# Fitting a nanobody to a sugar transporter subunit

How do you grip a protein surface where greasy side chains sit right beside polar ones? Covering nonpolar groups releases water, but burying a polar group carries a cost unless it finds a partner. That is the problem posed by this largely helical site on subunit IIB of a PTS sugar transporter from Bacillaceae.

Target sequence: MNILLCCAAGMSTSLLVTKMEASAKEQGLECKIWAVSAEQVKNNIDDASVLLLGPQVRYLLPQMKKLGEEKNVSVDSINPVHYGMCNGAEVLKTAISLAKQ

Starting nanobody sequence: QVQLQESGGGLVQPGGSLTLSCAASGYTLRAYNSGWFRQAPGKENEGVAAIEVIGGATTYADSVKGRFTISRDNAKDTVYLRMNSLKPEDTAIYYCASLRINLVTKEYTTYWGQGTQVTVSS

In silico complex, binder last:
């Protein structure tokens, strides 16, 4: 499962990805998890199963949902407090739930 | 080893206000991020608010936005949650959380407080 994050650059995003990878490993899930800026989503979305938006770019959700429909990629936003606390397990759970659709 | 202690909970009428405090003690580097979570009986733990140490950016659950304010005092290593316009639905045990580097493992680790009860009823 390939999980693409669209987030503002920063230490919180890098740490969130690390925590998501750790949670996936504990569950025995094979996941690729990476983050890009909004401008790079089009170059990356073909490789993704799901796209999650960080709170700083939540305003782009309608545009990204349209792109996701074209690319057969499920799109949603990350719970702001899960992002703020780098709760990788909960963000991963959101991605898995979203991929089921 | 950092220890977190919440205070300021209690019984309040609907529409009332409370301010929760979370004081950190022990050996640690300052928080990277801090937050408040709550758990009502029979419900899962819900994130309420978070604040980044660098830049001071805040995030809130939709259910509390506009009513609750998270803030911090870095000198006291203390995080606050000011709660206004309280509703019965806000009744829960409130926990503070702090994301910090563990000085032994060098990993960012979430530390949790013991919780403080907030009850909103007539």
């Amino acid at each position: 499962m390939n999980i693409l994050l669209c987030c503002a650059a920063g230490m919180s995003t890098s740490l969130l990805v690390t925590k998501m990878e750790a949670s996936a490993k504990e569950q025995g899930l094979e996941c690729k998890i990476w983050a890009v800026s909004a401008e790079q989503v089009k170059n990356n979305i073909d490789d993704a199963s799901v796209l999650l938006l960080g709170p700083q770019v939540r305003y782009l959700l309608p545009q990204m949902k349209k792109l996701g429909e074209e690319k057969n990629v499920s799109v949603d936003s990350i719970n702001p407090v899960h992002y703020g606390m780098c709760n990788g397990a909960e963000v991963l759970k959101t991605a898995i739930s979203l991929a089921k659709q | 080893q950092v220890q977190l202690q919440e205070s300021g909970g209690g019984l309040v009428q609907p529409g009332g206000s409370l301010t929760l405090s979370c004081a950190a003690s022990g050996y640690t580097l300052r928080a990277y991020n801090s937050g408040w979570f709550r758990q009502a009986p029979g419900k899962e733990n819900e994130g309420v608010a978070a604040i980044e140490v660098i830049g001071g950016a805040t995030t809130y659950a939709d259910s509390v936005k506009g009513r609750f304010t998270i803030s911090r005092d870095n000198a006291k290593d203390t995080v606050y949650l000011r709660m206004n316009s309280l509703k019965p639905e806000d009744t829960a045990i409130y926990y503070c959380a702090s994301l910090r580097i563990n000085l032994v493992t060098k990993e960012y680790t979430t530390y949790w407080g013991q919780g403080t009860q907030v009850t909103v009823s007539s």

Every structure and outcome here is a prediction from a structural model, plausible but untested.

The binder has 122 residues, numbered sequentially rather than by an antibody scheme, and its three variable loops are CDR1, CDR2 and CDR3. Each design mutates the baseline, the best binder so far. The starting sequence has no reliable modelled placement on the target.

## 1. Positions 29, 32 and 108

The binder with L to E at position 29, Y to N at position 32 and Y to F at position 108 is a far stronger predicted hit than the start. A credible complex appears, with F108 in CDR3 resting on the target's L15. In CDR1, N32 only grazes that leucine and E29 makes no lasting contact. These sparse contacts don't tell us which mutation matters. All three enter the baseline.

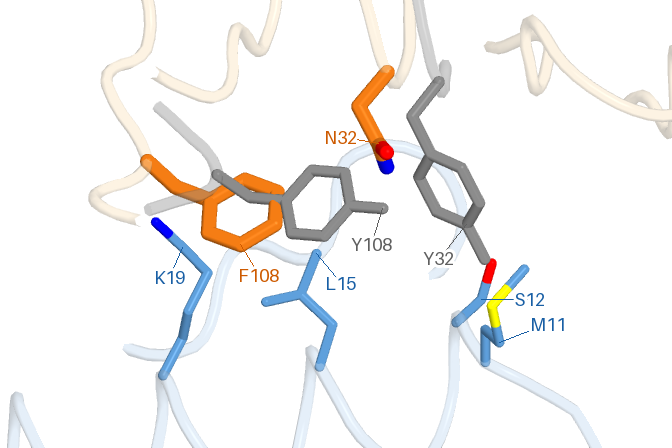
Y to F at position 108 and Y to N at position 32 near the target's M11, S12, L15 and K19, with old side chains gray, new ones orange and target residues blue. These views use one predicted model apiece and draw its polar contacts as dashes; the discussion ignores those that don't recur across predictions.

## 2. Positions 99 and 108

Applied to the baseline, L to N at position 99 and F to G at position 108 strongly disfavor predicted binding. These CDR3 residues cover the target's M85 and L15, respectively, and the variant has no dependable placement. Stripping away two nonpolar contacts at once is a plausible cause.

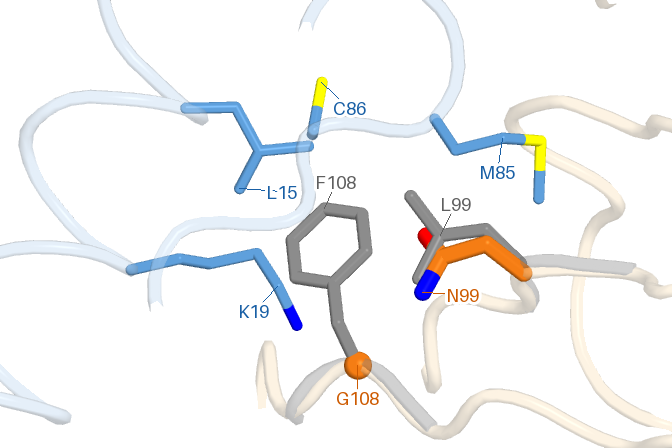
L to N at position 99 and F to G at position 108, overlaid on the baseline pose near the target's L15, K19, M85 and C86.

## 3. Positions 35 and 52

For G to I at position 35 with E to Q at position 52, the computed call is very unfavorable. In the baseline, CDR1's G35 brushes the target's M85, and CDR2's E52 hydrogen-bonds to the target's S12. The model cannot place the variant convincingly. Added bulk or lost charge could be responsible.

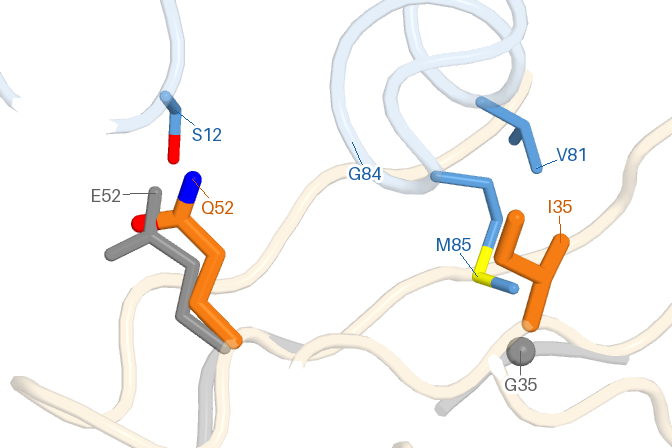
G to I at position 35 and E to Q at position 52, overlaid on the baseline pose near the target's S12, V81, G84 and M85.

## 4. Positions 50 and 52

A to Q at position 50 plus E to Q at position 52, versus the baseline: predicted to be much weaker. The binder docks differently. CDR2's A50 lies against the target's G84 and M85, whereas Q50 keeps only M85, and Q52 loses the bond to S12. A long polar side chain may fit poorly where a methyl group sat.

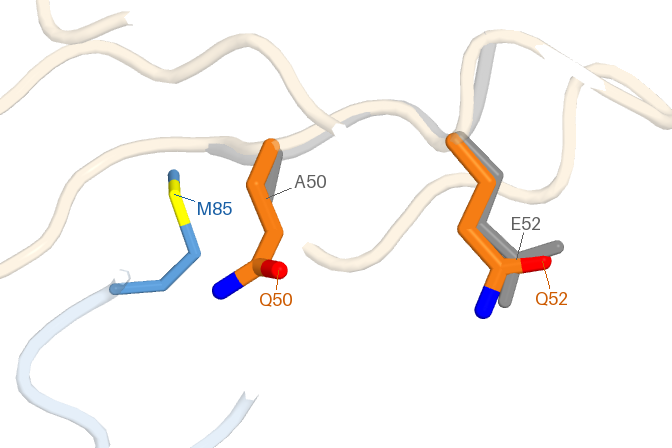
A to Q at position 50 and E to Q at position 52 near the target's M85, with the old binder overlaid on the new pose.

## 5. Positions 33, 52 and 59

The binder with N to Q at position 33, E to Y at position 52 and T to W at position 59 is a far weaker predicted hit, with no reliable placement. The baseline's N33 (CDR1), E52 and T59 (CDR2) hydrogen-bond to the target's G84 backbone, S12 and P80 backbone, respectively. Such bonds need precise geometry, which larger side chains may upset.

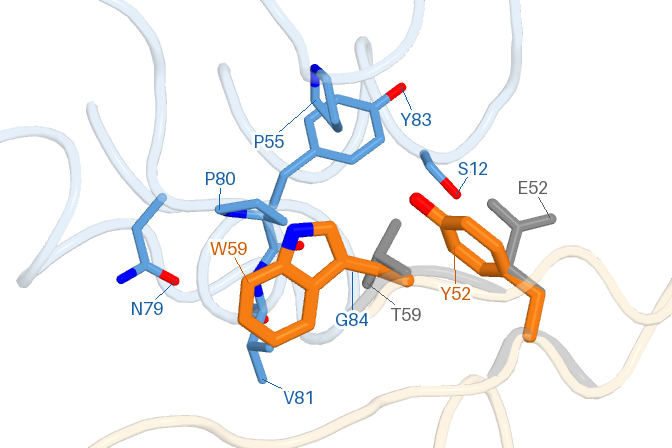
T to W at position 59 and E to Y at position 52, overlaid on the baseline pose near the target's S12, P55, P80 and G84.

## 6. Positions 50 and 97

A to I at position 50 and A to N at position 97 are expected to disfavor binding sharply. No credible complex forms. The binder's A50 sits against the target's G84 and M85, while A97 in CDR3 skims M85. Either alanine may occupy a space too tight for its replacement.

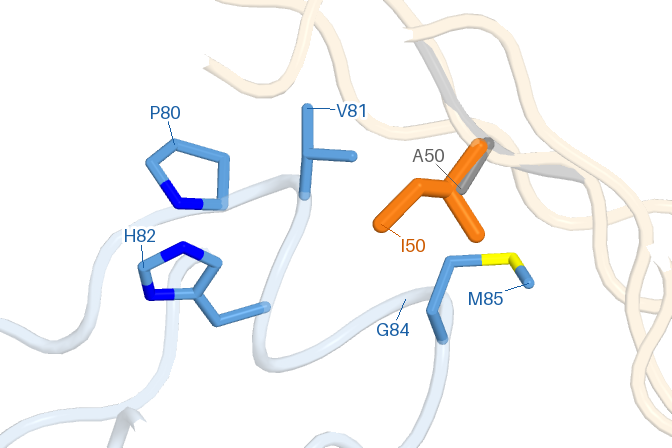
A to I at position 50, overlaid on the baseline pose near the target's V81, G84 and M85.

## 7. Positions 98 and 108

For S to A at position 98 with F to M at position 108, the prediction is very unfavorable. CDR3's position 98 grazes the target's M85 either way. M108 keeps the target's L15 and adds K19 and C86, but the binder shifts.

Despite new contacts with the target's H82 and N79, the hydrogen bonds from binder E52 and T59 disappear, and binder E44 approaches the target's similarly charged E90. The extra packing apparently cannot pay for this.

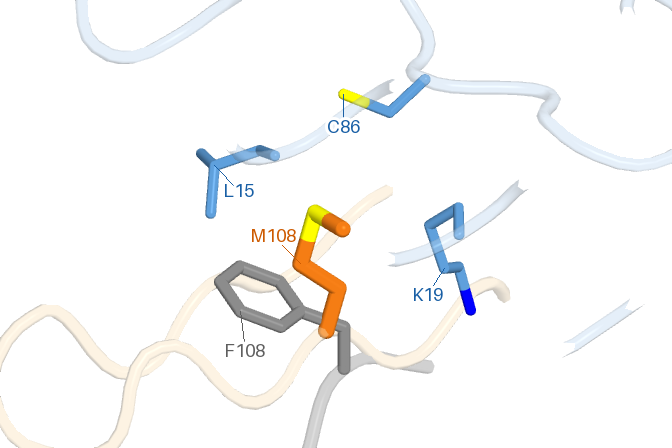
F to M at position 108 beside the target's L15, K19 and C86.

## 8. Positions 50, 99 and 108

A to T at position 50, L to E at position 99 and F to W at position 108, versus the baseline: computed to be far weaker. The original residues pack against the target's G84, M85 and L15, and the variant finds no trustworthy pose. A charge beside M85 could be costly, though both other positions also gain bulk.

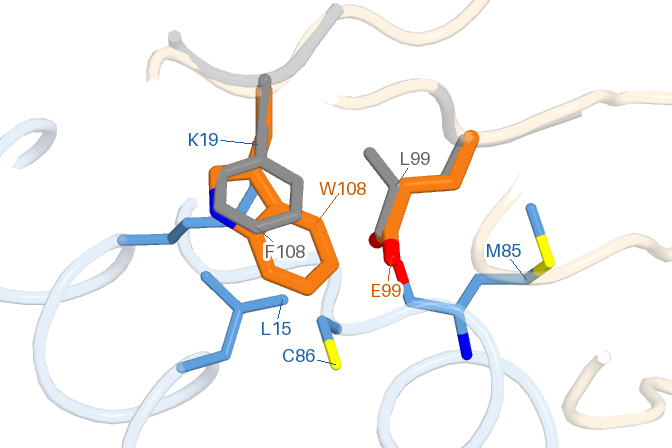
F to W at position 108 and L to E at position 99, overlaid on the baseline pose near the target's L15, K19, M85 and C86.

## 9. Positions 35, 52 and 59

The binder with G to I at position 35, E to H at position 52 and T to W at position 59 is a much weaker predicted hit. Its placement is uncertain. It replaces the residues that hydrogen-bond to the target's S12 and P80 with rings and adds bulk near M85, so no single cause stands out.

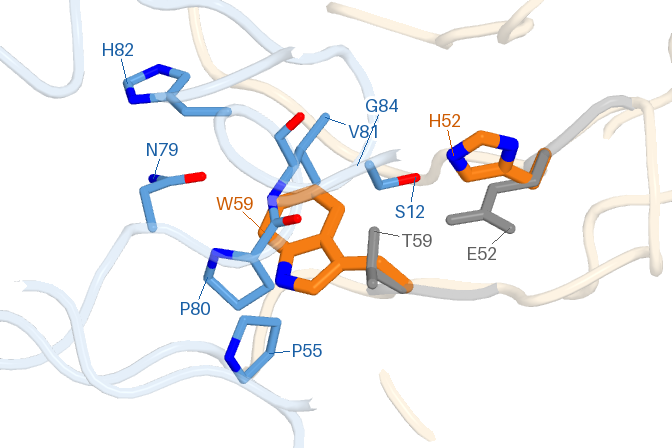
T to W at position 59 and E to H at position 52, overlaid on the baseline pose near the target's S12, P55, P80 and G84.

## 10. Positions 59 and 108

Applied to the baseline, T to L at position 59 and F to Y at position 108 favor predicted binding. L59 gives up threonine's hydrogen bond to the target's P80 backbone but packs against P55, P80 and Y83, a patch that seems suited to a broader nonpolar side chain. Y108 keeps the target's L15 and gains a backbone hydrogen bond with K19.

Elsewhere, binder N32 reaches the target's M11, N33 bonds to S12, and A50 trades M85 for V81. Both mutations join the baseline.

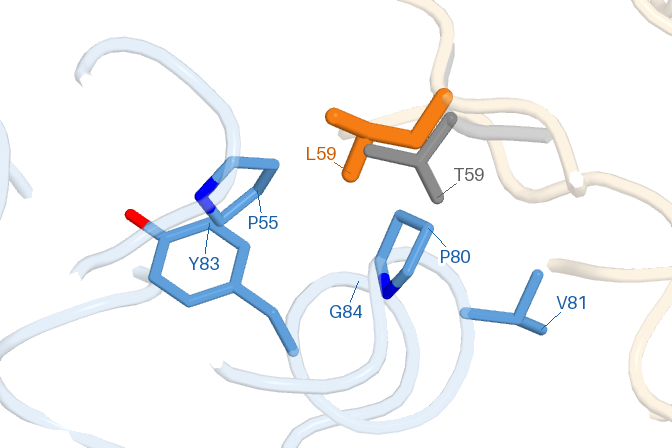
T to L at position 59 among the target's P55, P80, V81, Y83 and G84.

## 11. Positions 59 and 108

For L to Y at position 59 with Y to I at position 108, the computed call is favorable. Y59 keeps leucine's contacts, adds the target's G84 and hydrogen-bonds to Q56. A ring with a polar tip appears to match this mixed surface.

I108 retains the L15 contact and the backbone bond, and now packs along the target's K19 too. Binder A50 and L99 both regain the target's M85. The pair shares the credit and enters the baseline.

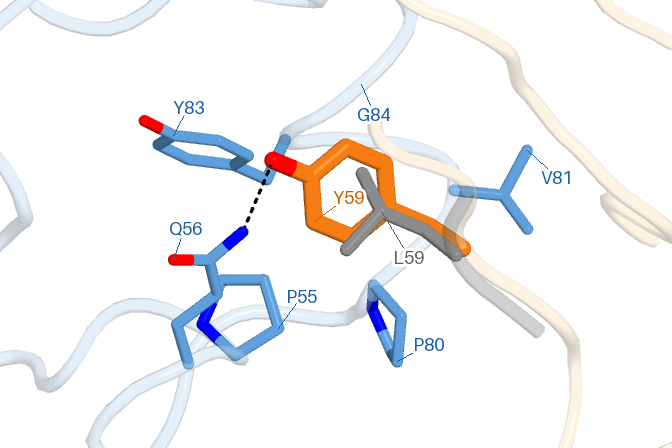
L to Y at position 59 among the target's P55, Q56, P80, Y83 and G84.

## 12. Positions 52, 99 and 108

E to L at position 52, L to Y at position 99 and I to L at position 108, versus the baseline: predicted to be far weaker, with no convincing pose. Leucine cannot supply E52's hydrogen bond to the target's S12. The other mutations reshape side chains that cover the target's M85, C86, L15 and K19, and may contribute.

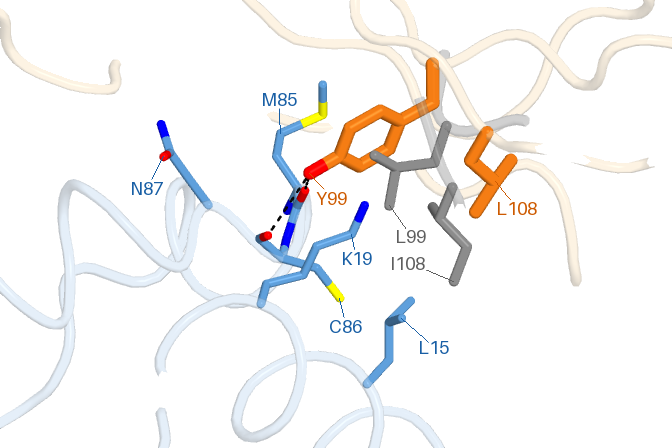
L to Y at position 99 and I to L at position 108 near the target's L15, K19, M85 and C86.

## 13. Positions 32, 59 and 108

The binder with N to S at position 32, Y to T at position 59 and I to S at position 108 is a much weaker predicted hit. S32 only skims the target's M11. T59 bonds to the P80 backbone but loses Q56, Y83 and G84. S108 hydrogen-bonds to K19 but gives up its packing. Although binder L99 picks up the target's L15, the smaller side chains probably leave too much surface uncovered.

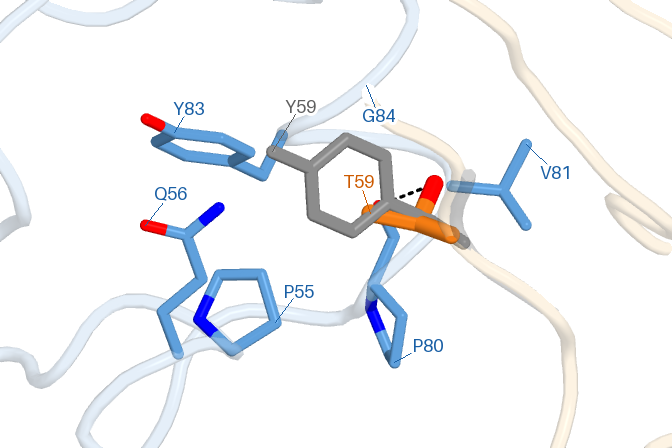
Y to T at position 59 near the target's P55, Q56, P80, Y83 and G84.

## 14. Positions 33 and 59

N to G at position 33 and Y to F at position 59 strongly disfavor modelled binding. F59 preserves tyrosine's packing but cannot bond to the target's Q56, and G33 loses the bonds to S12 and the G84 backbone. Binder I54, in CDR2, also leaves the target's M11. The ring's packing alone seems unable to offset these losses.

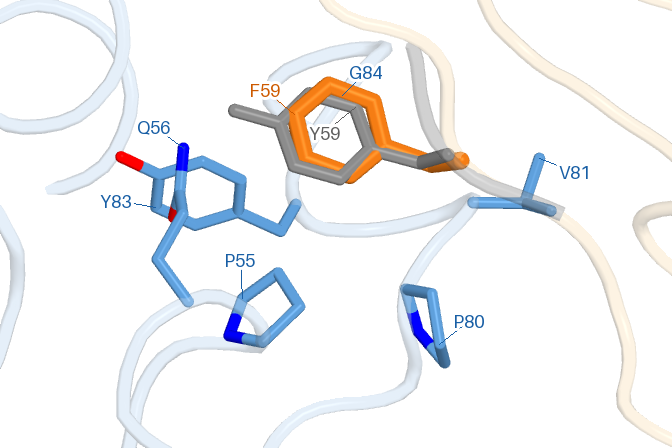
Y to F at position 59 near the target's P55, Q56, P80, Y83 and G84.

## 15. Positions 52 and 59

For E to Q at position 52 with Y to T at position 59, the predicted call is very unfavorable. Q52 still bonds to the target's S12, but T59 holds only P80, which points tentatively to the missing tyrosine. Binder A50 and I54 also lose the target's V81 and M11, and I108 loses its bond with K19.

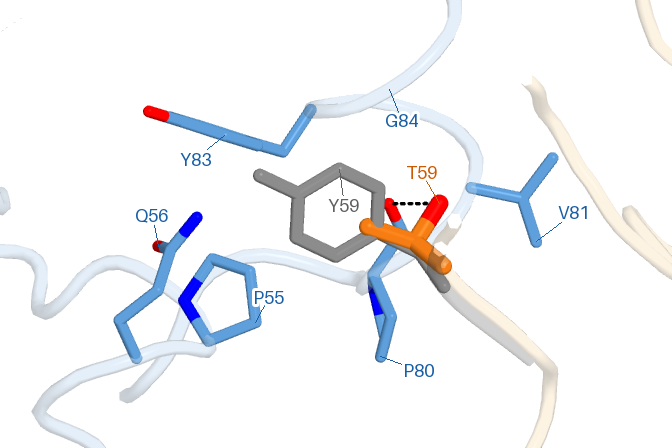
Y to T at position 59 beside the target's P55, Q56, P80 and Y83.

## 16. Positions 50 and 54

A to V at position 50 plus I to L at position 54, versus the baseline: expected to be far weaker. V50 keeps the target's G84 and M85 but loses V81, and L54 no longer holds M11. Everything stays nonpolar, so shape is the likelier problem.

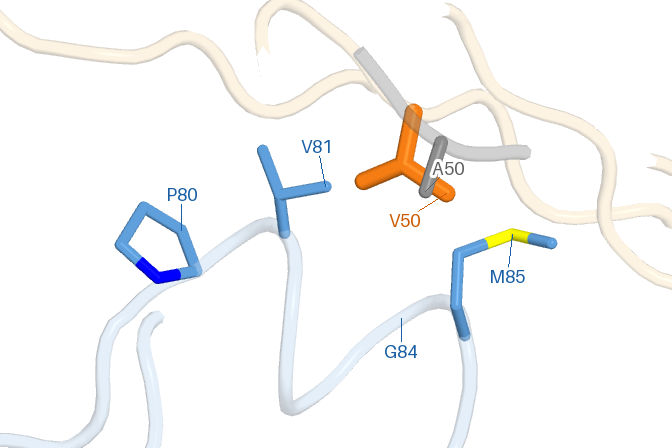
A to V at position 50 near the target's P80, V81, G84 and M85.

## 17. Positions 59 and 97

The binder with Y to M at position 59 and A to Y at position 97 is a far weaker predicted hit, and cannot be placed reliably. Methionine lacks the ring that covers the target's P55, P80 and Y83 and the hydroxyl that suits Q56. Y97, meanwhile, may be too bulky where alanine brushes M85.

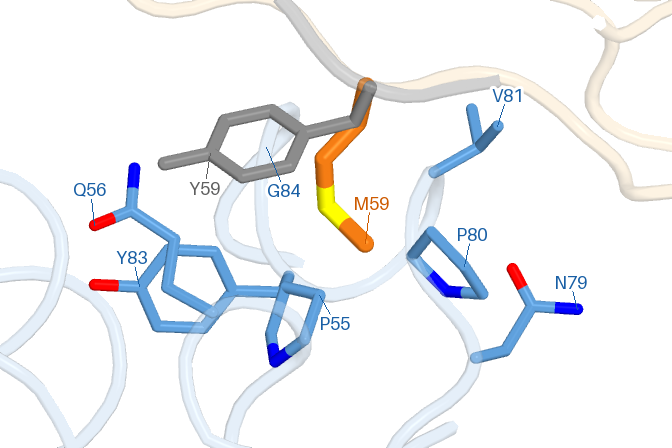
Y to M at position 59, overlaid on the baseline pose near the target's P55, Q56, P80 and Y83.

## 18. Positions 50 and 54

Applied to the baseline, A to V at position 50 and I to Y at position 54 heavily disfavor predicted binding. V50 still touches the target's V81, G84 and M85, and Y54 still meets M11, so the contacts don't explain the drop. Valine is shared with design 16 but is never tested alone.

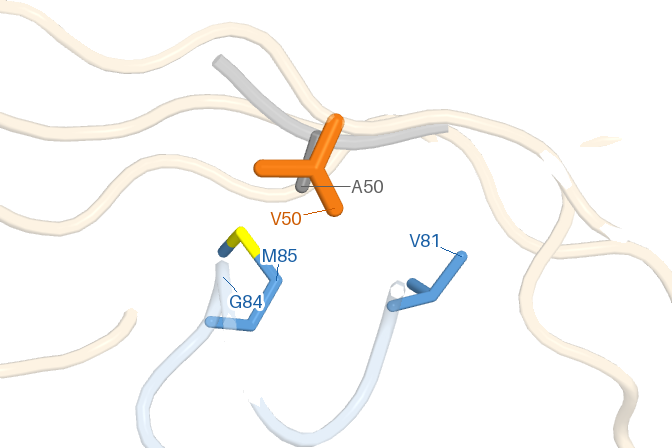
A to V at position 50 against the target's V81, G84 and M85.

## What this target wants

Design 11 is the best overall, with a confidently modelled interface and far better predicted binding than the start. It differs from the start at E29, N32, Y59 and I108.

Final sequence: QVQLQESGGGLVQPGGSLTLSCAASGYTERANNSGWFRQAPGKENEGVAAIEVIGGATYYADSVKGRFTISRDNAKDTVYLRMNSLKPEDTAIYYCASLRINLVTKEITTYWGQGTQVTVSS

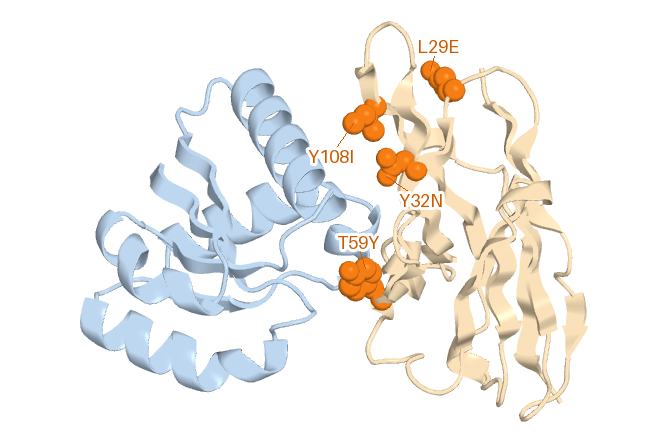
The final complex, with the target pale blue, the binder pale orange and side chains that differ from the start as orange spheres.

The predictions favor tyrosine at binder position 59, covering the target's P55, P80, Y83 and G84 while hydrogen-bonding to Q56. They favor nonpolar packing from binder I108 on the target's L15 and K19, L99 on M85 and C86, framework F37 on V81 and M85, and I54, alongside N32, on M11. Position 50 seems to need a small residue against the target's V81, G84 and M85, since every design that enlarges its alanine fares worse.

Polar partners complete the modelled fit. Binder N33 and E52 bond to the target's S12, N33 also bonds to the G84 backbone, and framework D62 forms a salt bridge with the target's R58.

The predictions argue against adding bulk at binder positions 35, 50 and 97, replacing N33, E52 or L99, and cutting Y59 or I108 down to small side chains. Because the mutations always come in groups, these preferences are inferences rather than isolated effects.